# Minibinder substitutions against a Streptomyces DUF937 protein

The target was a DUF937 domain-containing protein from Streptomyces, possibly a single domain of it.

Target sequence: MADNDLGRLLGSLLGRGTSSGSANMLSALLDGAGSDAGNPLEGLLNQLHDGGLGPKVDSWVGTGENENVSGAEIARALPTGLLASAARTCDLSEIDAADQIAETLPEAVDKLTPEGKIPQGSLEELIAKQL

Starting binder sequence: SSLSSSEKRKAKKAAKEKKMAGMSAPELMRAMMRRMRDYREYMEIKEEKMRAAMKEGGKAGRRKIRELMRSMRRMRRDFMRDMREDYEAILAAA

The predicted pose of the binder on its target:
Amino acid sequence: MADNDLGRLLGSLLGRGTSSGSANMLSALLDGAGSDAGNPLEGLLNQLHDGGLGPKVDSWVGTGENENVSGAEIARALPTGLLASAARTCDLSEIDAADQIAETLPEAVDKLTPEGKIPQGSLEELIAKQL
Amino acid sequence: SSLSSSEKRKAKKAAKEKKMAGMSAPELMRAMMRRMRDYREYMEIKEEKMRAAMKEGGKAGRRKIRELMRSMRRMRRDFMRDMREDYEAILAAA
């Protein structure tokens, strides 16, 4: 399995303004979110909902304006193990990782949910269709 | 490239120094103050989660406590290192 492909695809999806570090961080976060149904985006968004960010997640999935989120709000909402693991994978502090996630996640979720709902199937295939 | 922990730390310090080289002393002071605020906020989050894990108890609670302790130690170590680097940059800009 080429896990780097998701990070590369996310980088392409998000455009030139997005650092490769941010795309790699999102890829690591999605990989770590776990997915019994093979849908890591759903897993990640459910964890954010459970962590108190439901209205913000709903705005990102919806077709309207995306609500902003802070790094501290991300750190509070995510399980400590998930954030710590993503940070270590990308060789970042947890604070830097949370800030990067906060900066890129709203747009990433918006682009990964083009029909206003969480897609079924592979994220790699979804991103490839949009490129 | 495959880098040892020491090589990764040196590379991170150099990148931070390059980024900070264009900042005035007042800008650097404000950045340092933001880092202090963020650190305190994140440690408060960890303490809240620690209290919840202690209340939960059992194997799950103990596992969460260990994860939180490791996370807090690493965050403190990173914070102290970053503050030292901030101070050095402020001295260089003054």

All structures and binding effects here were predicted by computation, and none was measured.

Trial 1. I45R/E48Y sent computed binding sharply down from the starting design. On binder helix 2, I45 had packed against target A72, A75 and R76, while E48 formed a salt bridge with that arginine. The variant had no reliable pose. Putting a positive charge beside target R76 while removing its acidic partner was a plausible cause.

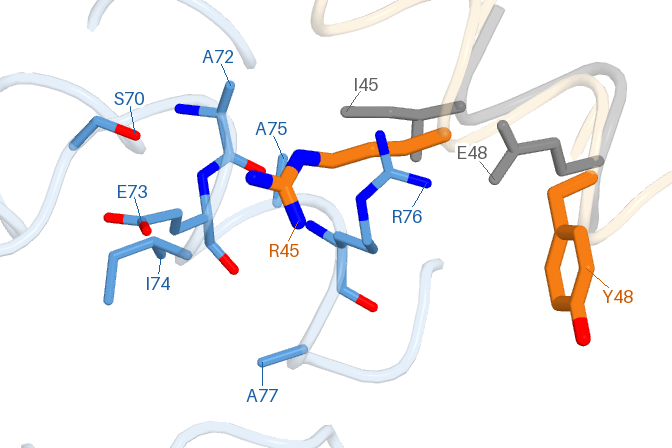
I45R/E48Y overlaid on the earlier pose near target A72, A75 and R76, with old side chains gray, new ones orange and target residues blue. These views use one predicted model apiece and draw its polar contacts as dashes; only those that persist from model to model count as bonds in the text.

Trial 2. K46R/M75V was predicted to strengthen binding and became the running best. On helix 2, R46 kept the lysine's salt bridge to target E94, and added a hydrogen bond to the target's A75 backbone and packing on its T80. On helix 3, the shorter V75 rested against target E94 as well as I95. Binder Y42 also traded its contacts with target G71, A72 and A98 for packing on L83 and E94 and a hydrogen bond to E94. Either substitution could have driven the gain.

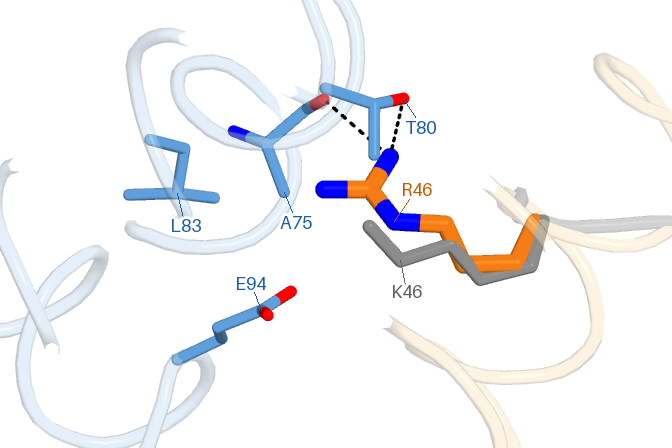
K46R with target A75, T80, L83 and E94.

Trial 3. With D38S/R46P, the modelled interaction got weaker. S38 removed a negative charge near target D99 but only grazed target I95. P46 held none of the arginine's contacts, and binder Y42 and K49 each lost a hydrogen bond. Proline also tends to distort helices, so it probably outweighed any relief from charge repulsion.

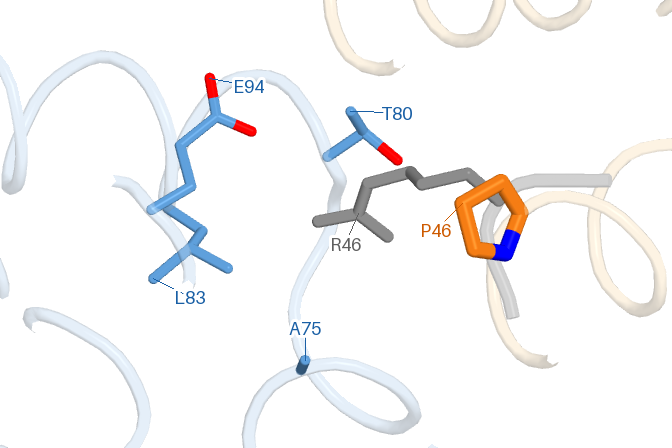
R46P with target A75, T80, L83 and E94.

Trial 4. K49R/R74M was inferior to the running best by the score. R49, on helix 2, kept the lysine's hydrogen bonds to the backbone of target A75, R76 and L78, and exchanged packing on R76 for a hydrogen bond to target T80. On helix 3, R74 had formed a salt bridge with target E94, although it lay close to the positive target R88. M74 made no lasting contact, so the missing bridge was the likelier cost.

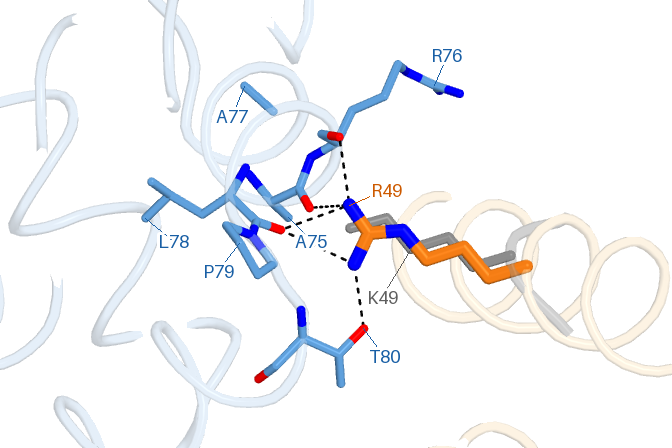
K49R with target A75, R76, L78 and T80.

Trial 5. Computed binding went down with E67Q/L68M, both on helix 3. Q67 brushed target T80 and G81 as the glutamate had, and M68 packed on T80 as the leucine had. These unchanged contacts did not explain the decline.

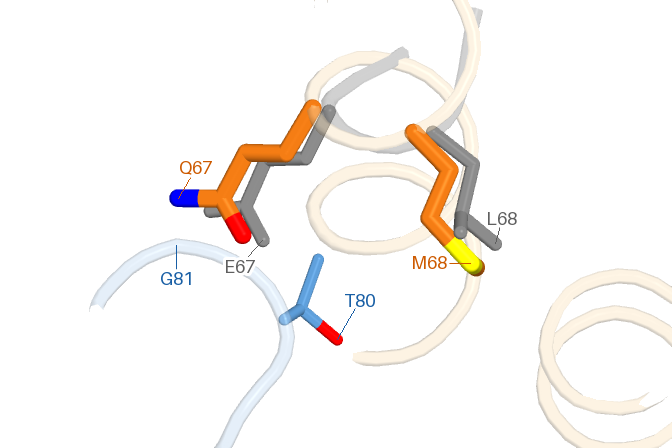
E67Q/L68M with target T80 and G81.

Trial 6. K49L/D78V was predicted to weaken binding greatly. Leucine could not supply the lysine's hydrogen bonds to the target backbone, and V78 on helix 3 scarcely reached target S93, against which the aspartate had packed. The pose moved, separating binder Y42 from target L83 and binder R46 from target T80 and E94. That shift may have mattered more than any single lost bond.

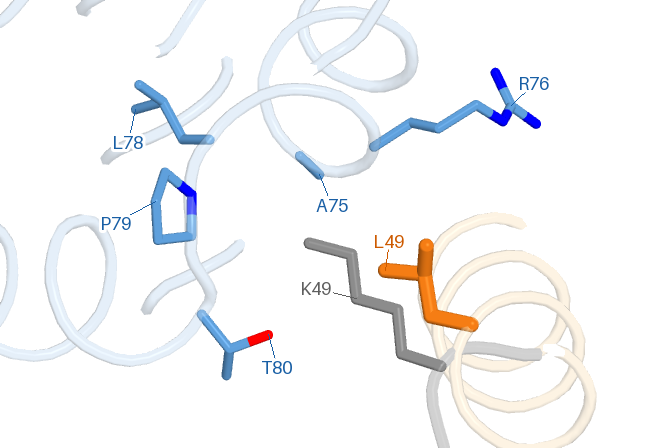
K49L with target A75, R76, L78 and T80.

Trial 7. K8R/R34K was superior by the score and was carried forward. R8, on helix 1, only grazed target D91, like the lysine before it. K34, on helix 2, came just within reach of target D99, whereas R34 had made no stable contact. A positive charge suited that acidic neighbor, but such faint contacts left the gain largely unexplained.

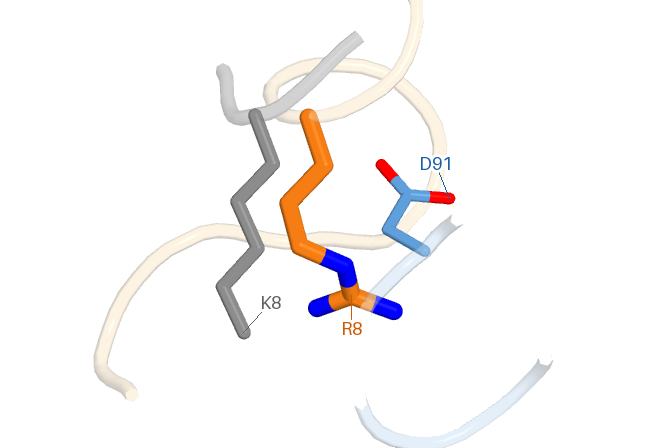
K8R with target D91.

Trial 8. Y42W/I45N made the modelled interaction much weaker. Y42, on helix 2, had packed against target A75, L83, E94 and I95 and hydrogen-bonded to E94. Tryptophan is bulkier and lacks the hydroxyl, while asparagine put a polar group where I45 had covered target A72 and A75. No dependable pose emerged, and either change could have spoiled the fit.

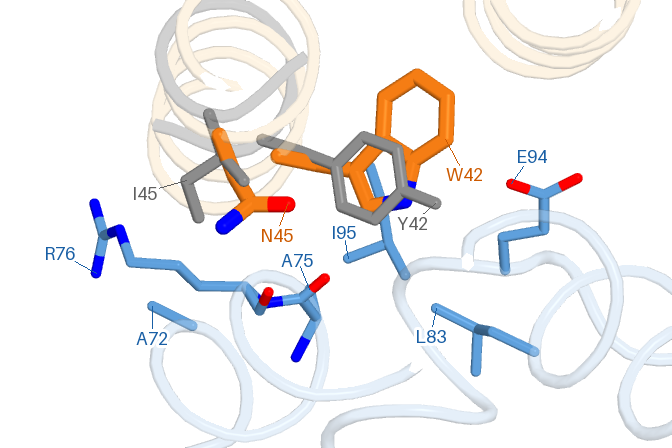
Y42W/I45N overlaid on the earlier pose near target A72, A75, R76, L83, E94 and I95.

Trial 9. Computed binding went far down with S71R/V75Y. These helix 3 positions had both met target E94, S71 through a hydrogen bond and V75 through packing that extended to target I95. The variant could not be placed with confidence, which suggested too little room for one or both larger side chains.

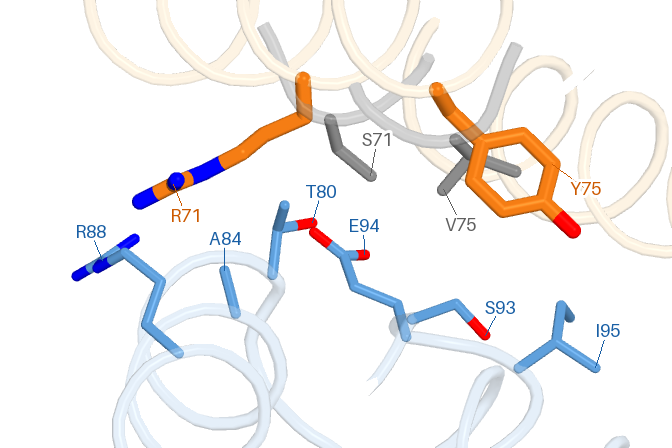
S71R/V75Y with target T80, A84, R88, E94 and I95.

Trial 10. I45E/R74M was far inferior by the score. It put a charge against the nonpolar target A72 and A75 and removed the salt bridge from binder R74 to target E94, leaving no reliable pose. R74M had also been present in the milder decline of trial 4, which pointed toward I45E as the larger problem.

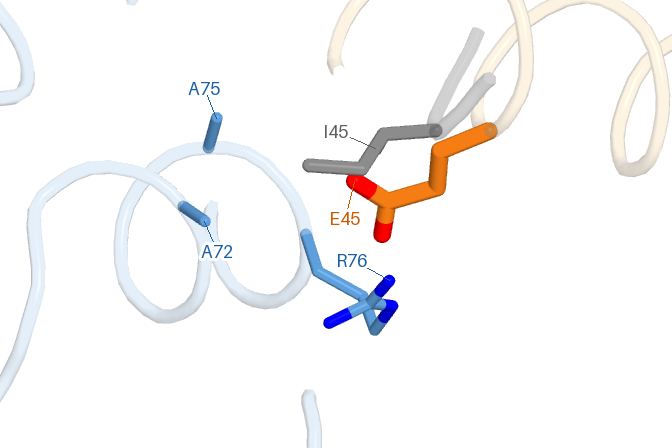
I45E overlaid on the earlier pose near target A72, A75 and R76.

Trial 11. For E41R/Y42A, the prediction was a large weakening of binding. E41, on helix 2, had rested against target A72, and arginine reversed its charge. Alanine removed the ring and hydroxyl with which Y42 had engaged target A75, L83, E94 and I95. The pose became uncertain, probably because so much central packing was gone.

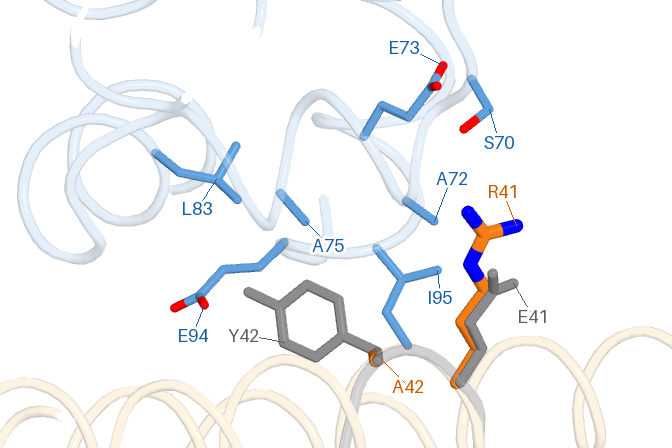
E41R/Y42A overlaid on the earlier pose near target A72, A75, L83, E94 and I95.

Trial 12. The modelled interaction got much weaker with K34N/S71K. Binder K34 had been only marginally in contact with target D99, whereas S71 had hydrogen-bonded to target E94. Although lysine could in principle pair with that glutamate, no trustworthy pose was found. Its length may have been the obstacle.

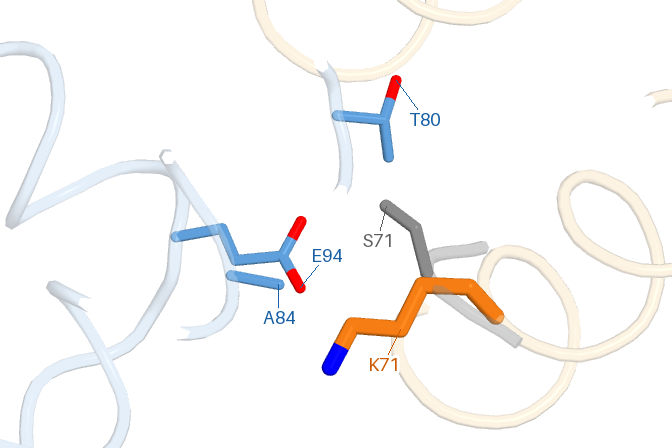
S71K overlaid on the earlier pose near target T80, A84 and E94.

Trial 13. K12R/S71H took computed binding steeply down. R12, on helix 1, lost the lysine's hydrogen bond to the backbone of target D91. H71 leaned on target T80 instead of bonding to E94, and binder Y42 came away from target A75 and L83. A new salt bridge from binder K34 to target D99 and packing of binder D38 on target I95 did not compensate. The histidine ring may have disturbed the seating of Y42.

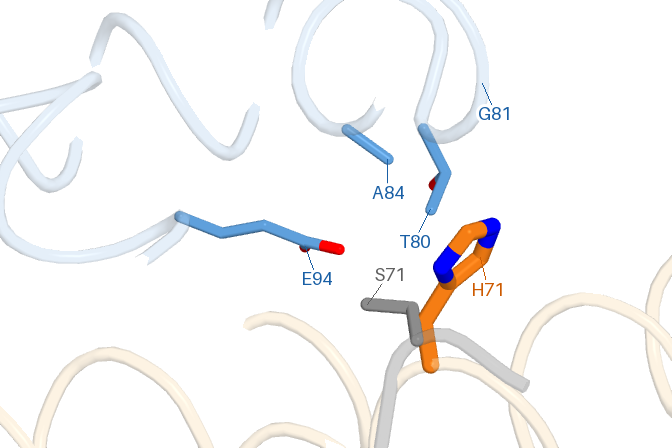
S71H with target T80, G81, A84 and E94.

Trial 14. Y39L/K49M left computed binding about level, and the running best was retained. L39, on helix 2, packed on target I95 as the tyrosine had. M49 lost the lysine's backbone hydrogen bonds and only skimmed target R76 and T80. Binder Y42, I45 and R46 each lost a contact, perhaps offset by binder K34 pairing with target D99 and binder D38 packing on target I95. The lysine's hydrogen bonds thus seemed dispensable, making their loss an incomplete explanation for trial 6.

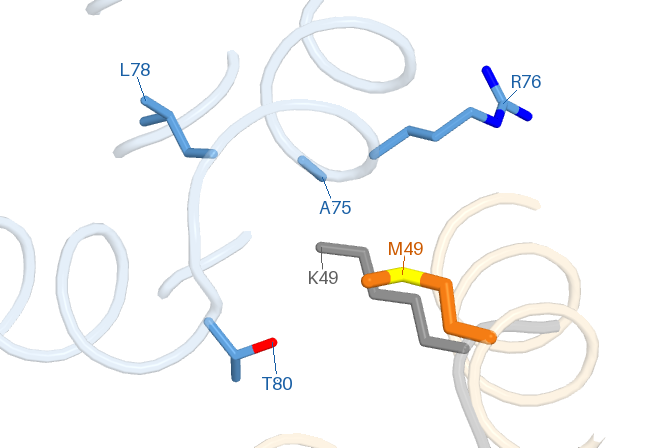
K49M with target A75, R76, L78 and T80.

Trial 15. With Y39F/K49Q, the modelled interaction got stronger, and the variant became the running best. F39 kept the packing on target I95, a nonpolar contact that needed no hydroxyl. Of the lysine's hydrogen bonds, Q49 kept only the one to the target's R76 backbone. Binder Y42 lost target L83, binder I45 lost target A75, and binder R46 lost its salt bridge to target E94. The contacts therefore did not account for the gain, though removing a positive charge beside target R76 may have helped.

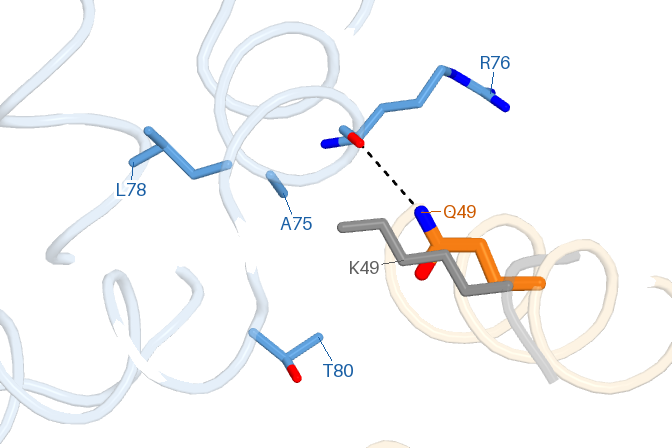
K49Q with target A75, R76, L78 and T80.

Trial 16. S5P/K18A was on a par with the running best by the score and was not kept. Neither helix 1 position had a lasting contact with the target before or after, which fitted the lack of effect.

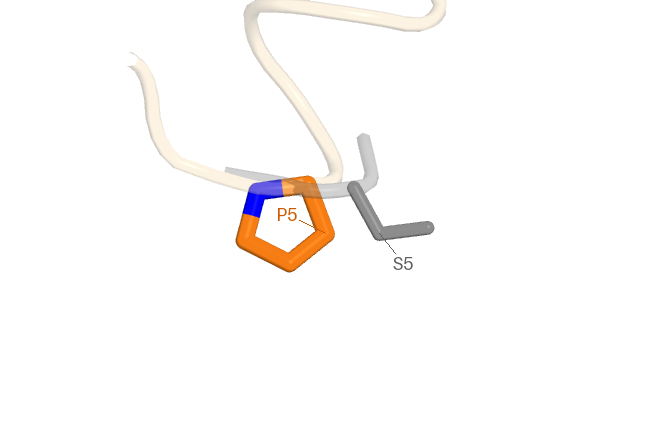
S5P, with no target residue near enough to be drawn.

Trial 17. K12A/R76P was predicted to leave binding essentially unchanged and was not adopted. A12 gave up the hydrogen bond to the backbone of target D91, while binder position 76, on helix 3, made no stable contact as either residue. Binder Y42 regained target L83, and binder R74 came near the like charge of target R88. The K12 bond appeared expendable, which cast more suspicion on S71H in trial 13.

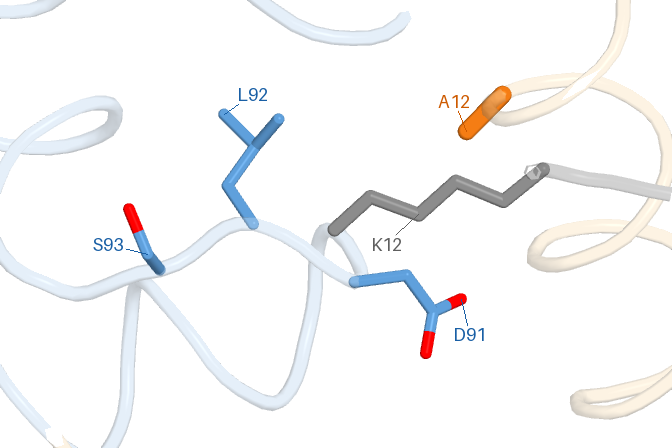
K12A with target D91, L92 and S93.

Trial 18. E41M/S71R lowered computed binding by a wide margin. M41 packed on target A72 as the glutamate had, while R71 pressed against target A84 and E94 without the serine's hydrogen bond. Binder R46 recovered its salt bridge to target E94, but binder R74 lost its own. Binder Y42 also left target A75, and binder Q49 lost its bond to the target's R76 backbone. Crowding at position 71 was again a likely cause.

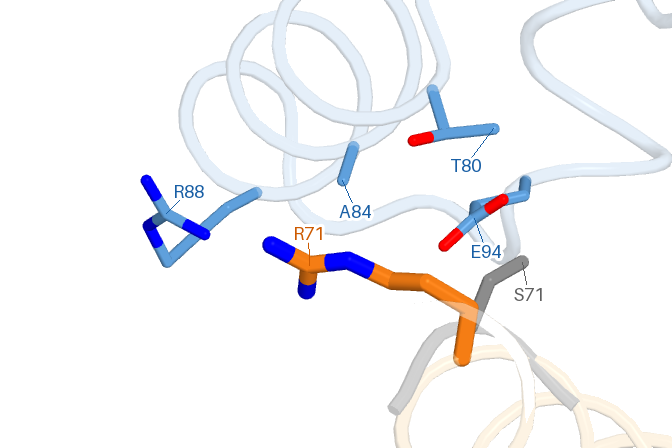
S71R with target T80, A84, R88 and E94.

Trial 19. F39H/S71L was much inferior by the score. The more polar H39 hardly touched target I95, and L71 packed on target T80 instead of hydrogen-bonding to E94. Binder E67 gained a hydrogen bond to that threonine, but binder R46 lost its packing there, and binder Q49 again lost its backbone bond. Both poorer cover of target I95 and extra bulk at position 71 may have contributed.

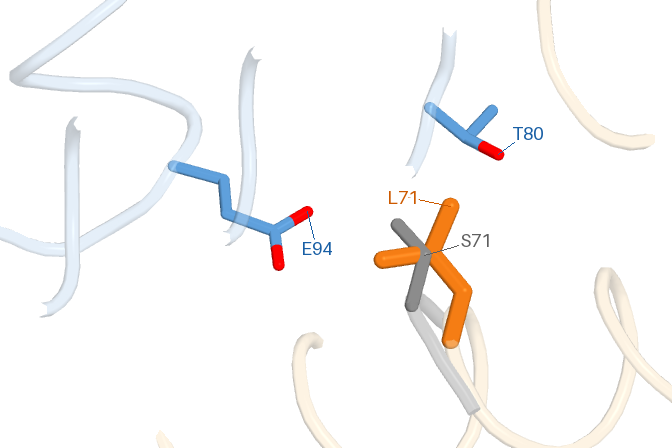
S71L with target T80 and E94.

The overall best was the design from trial 15, carrying K8R/R34K/Y39F/K46R/K49Q/M75V. Its predicted binding was far stronger than that of the start, and its interface was modelled with confidence.

Final binder sequence: SSLSSSERRKAKKAAKEKKMAGMSAPELMRAMMKRMRDFREYMEIREEQMRAAMKEGGKAGRRKIRELMRSMRRVRRDFMRDMREDYEAILAAA

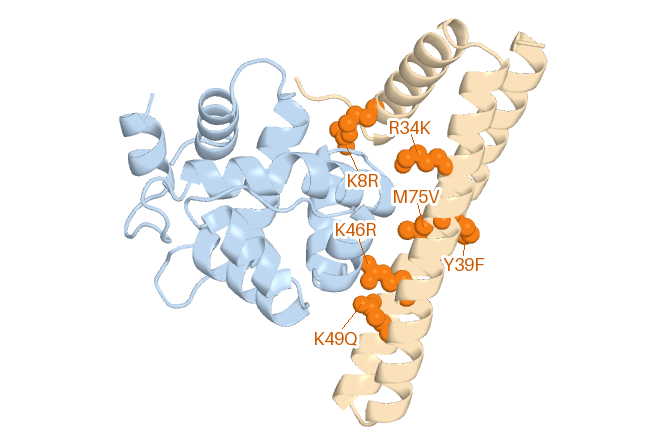
The final complex, with the target pale blue, the binder pale orange and side chains that differ from the start as orange spheres.

The predictions favored a binder that covered the target's helical surface at A72, A75 and I95 with nonpolar groups and offered polar partners to its E94. In the binder, this meant tyrosine at 42, isoleucine at 45, a hydrophobic residue such as phenylalanine at 39 and a compact valine at 75. Target E94 took hydrogen bonds from binder Y42 and S71 and a salt bridge from binder R74. Around this core, binder R46 and Q49 bonded to the target backbone, while binder E48 and K34 paired with target R76 and D99, respectively.

Substitutions always came in pairs, so their individual effects remained inferences. The clearest pattern was at binder position 71, where every larger side chain, whether charged, aromatic or aliphatic, accompanied a steep fall in computed binding. The predictions also disfavored variants with a polar or charged residue at 45, a replacement for Y42, proline at 46 or methionine in place of R74.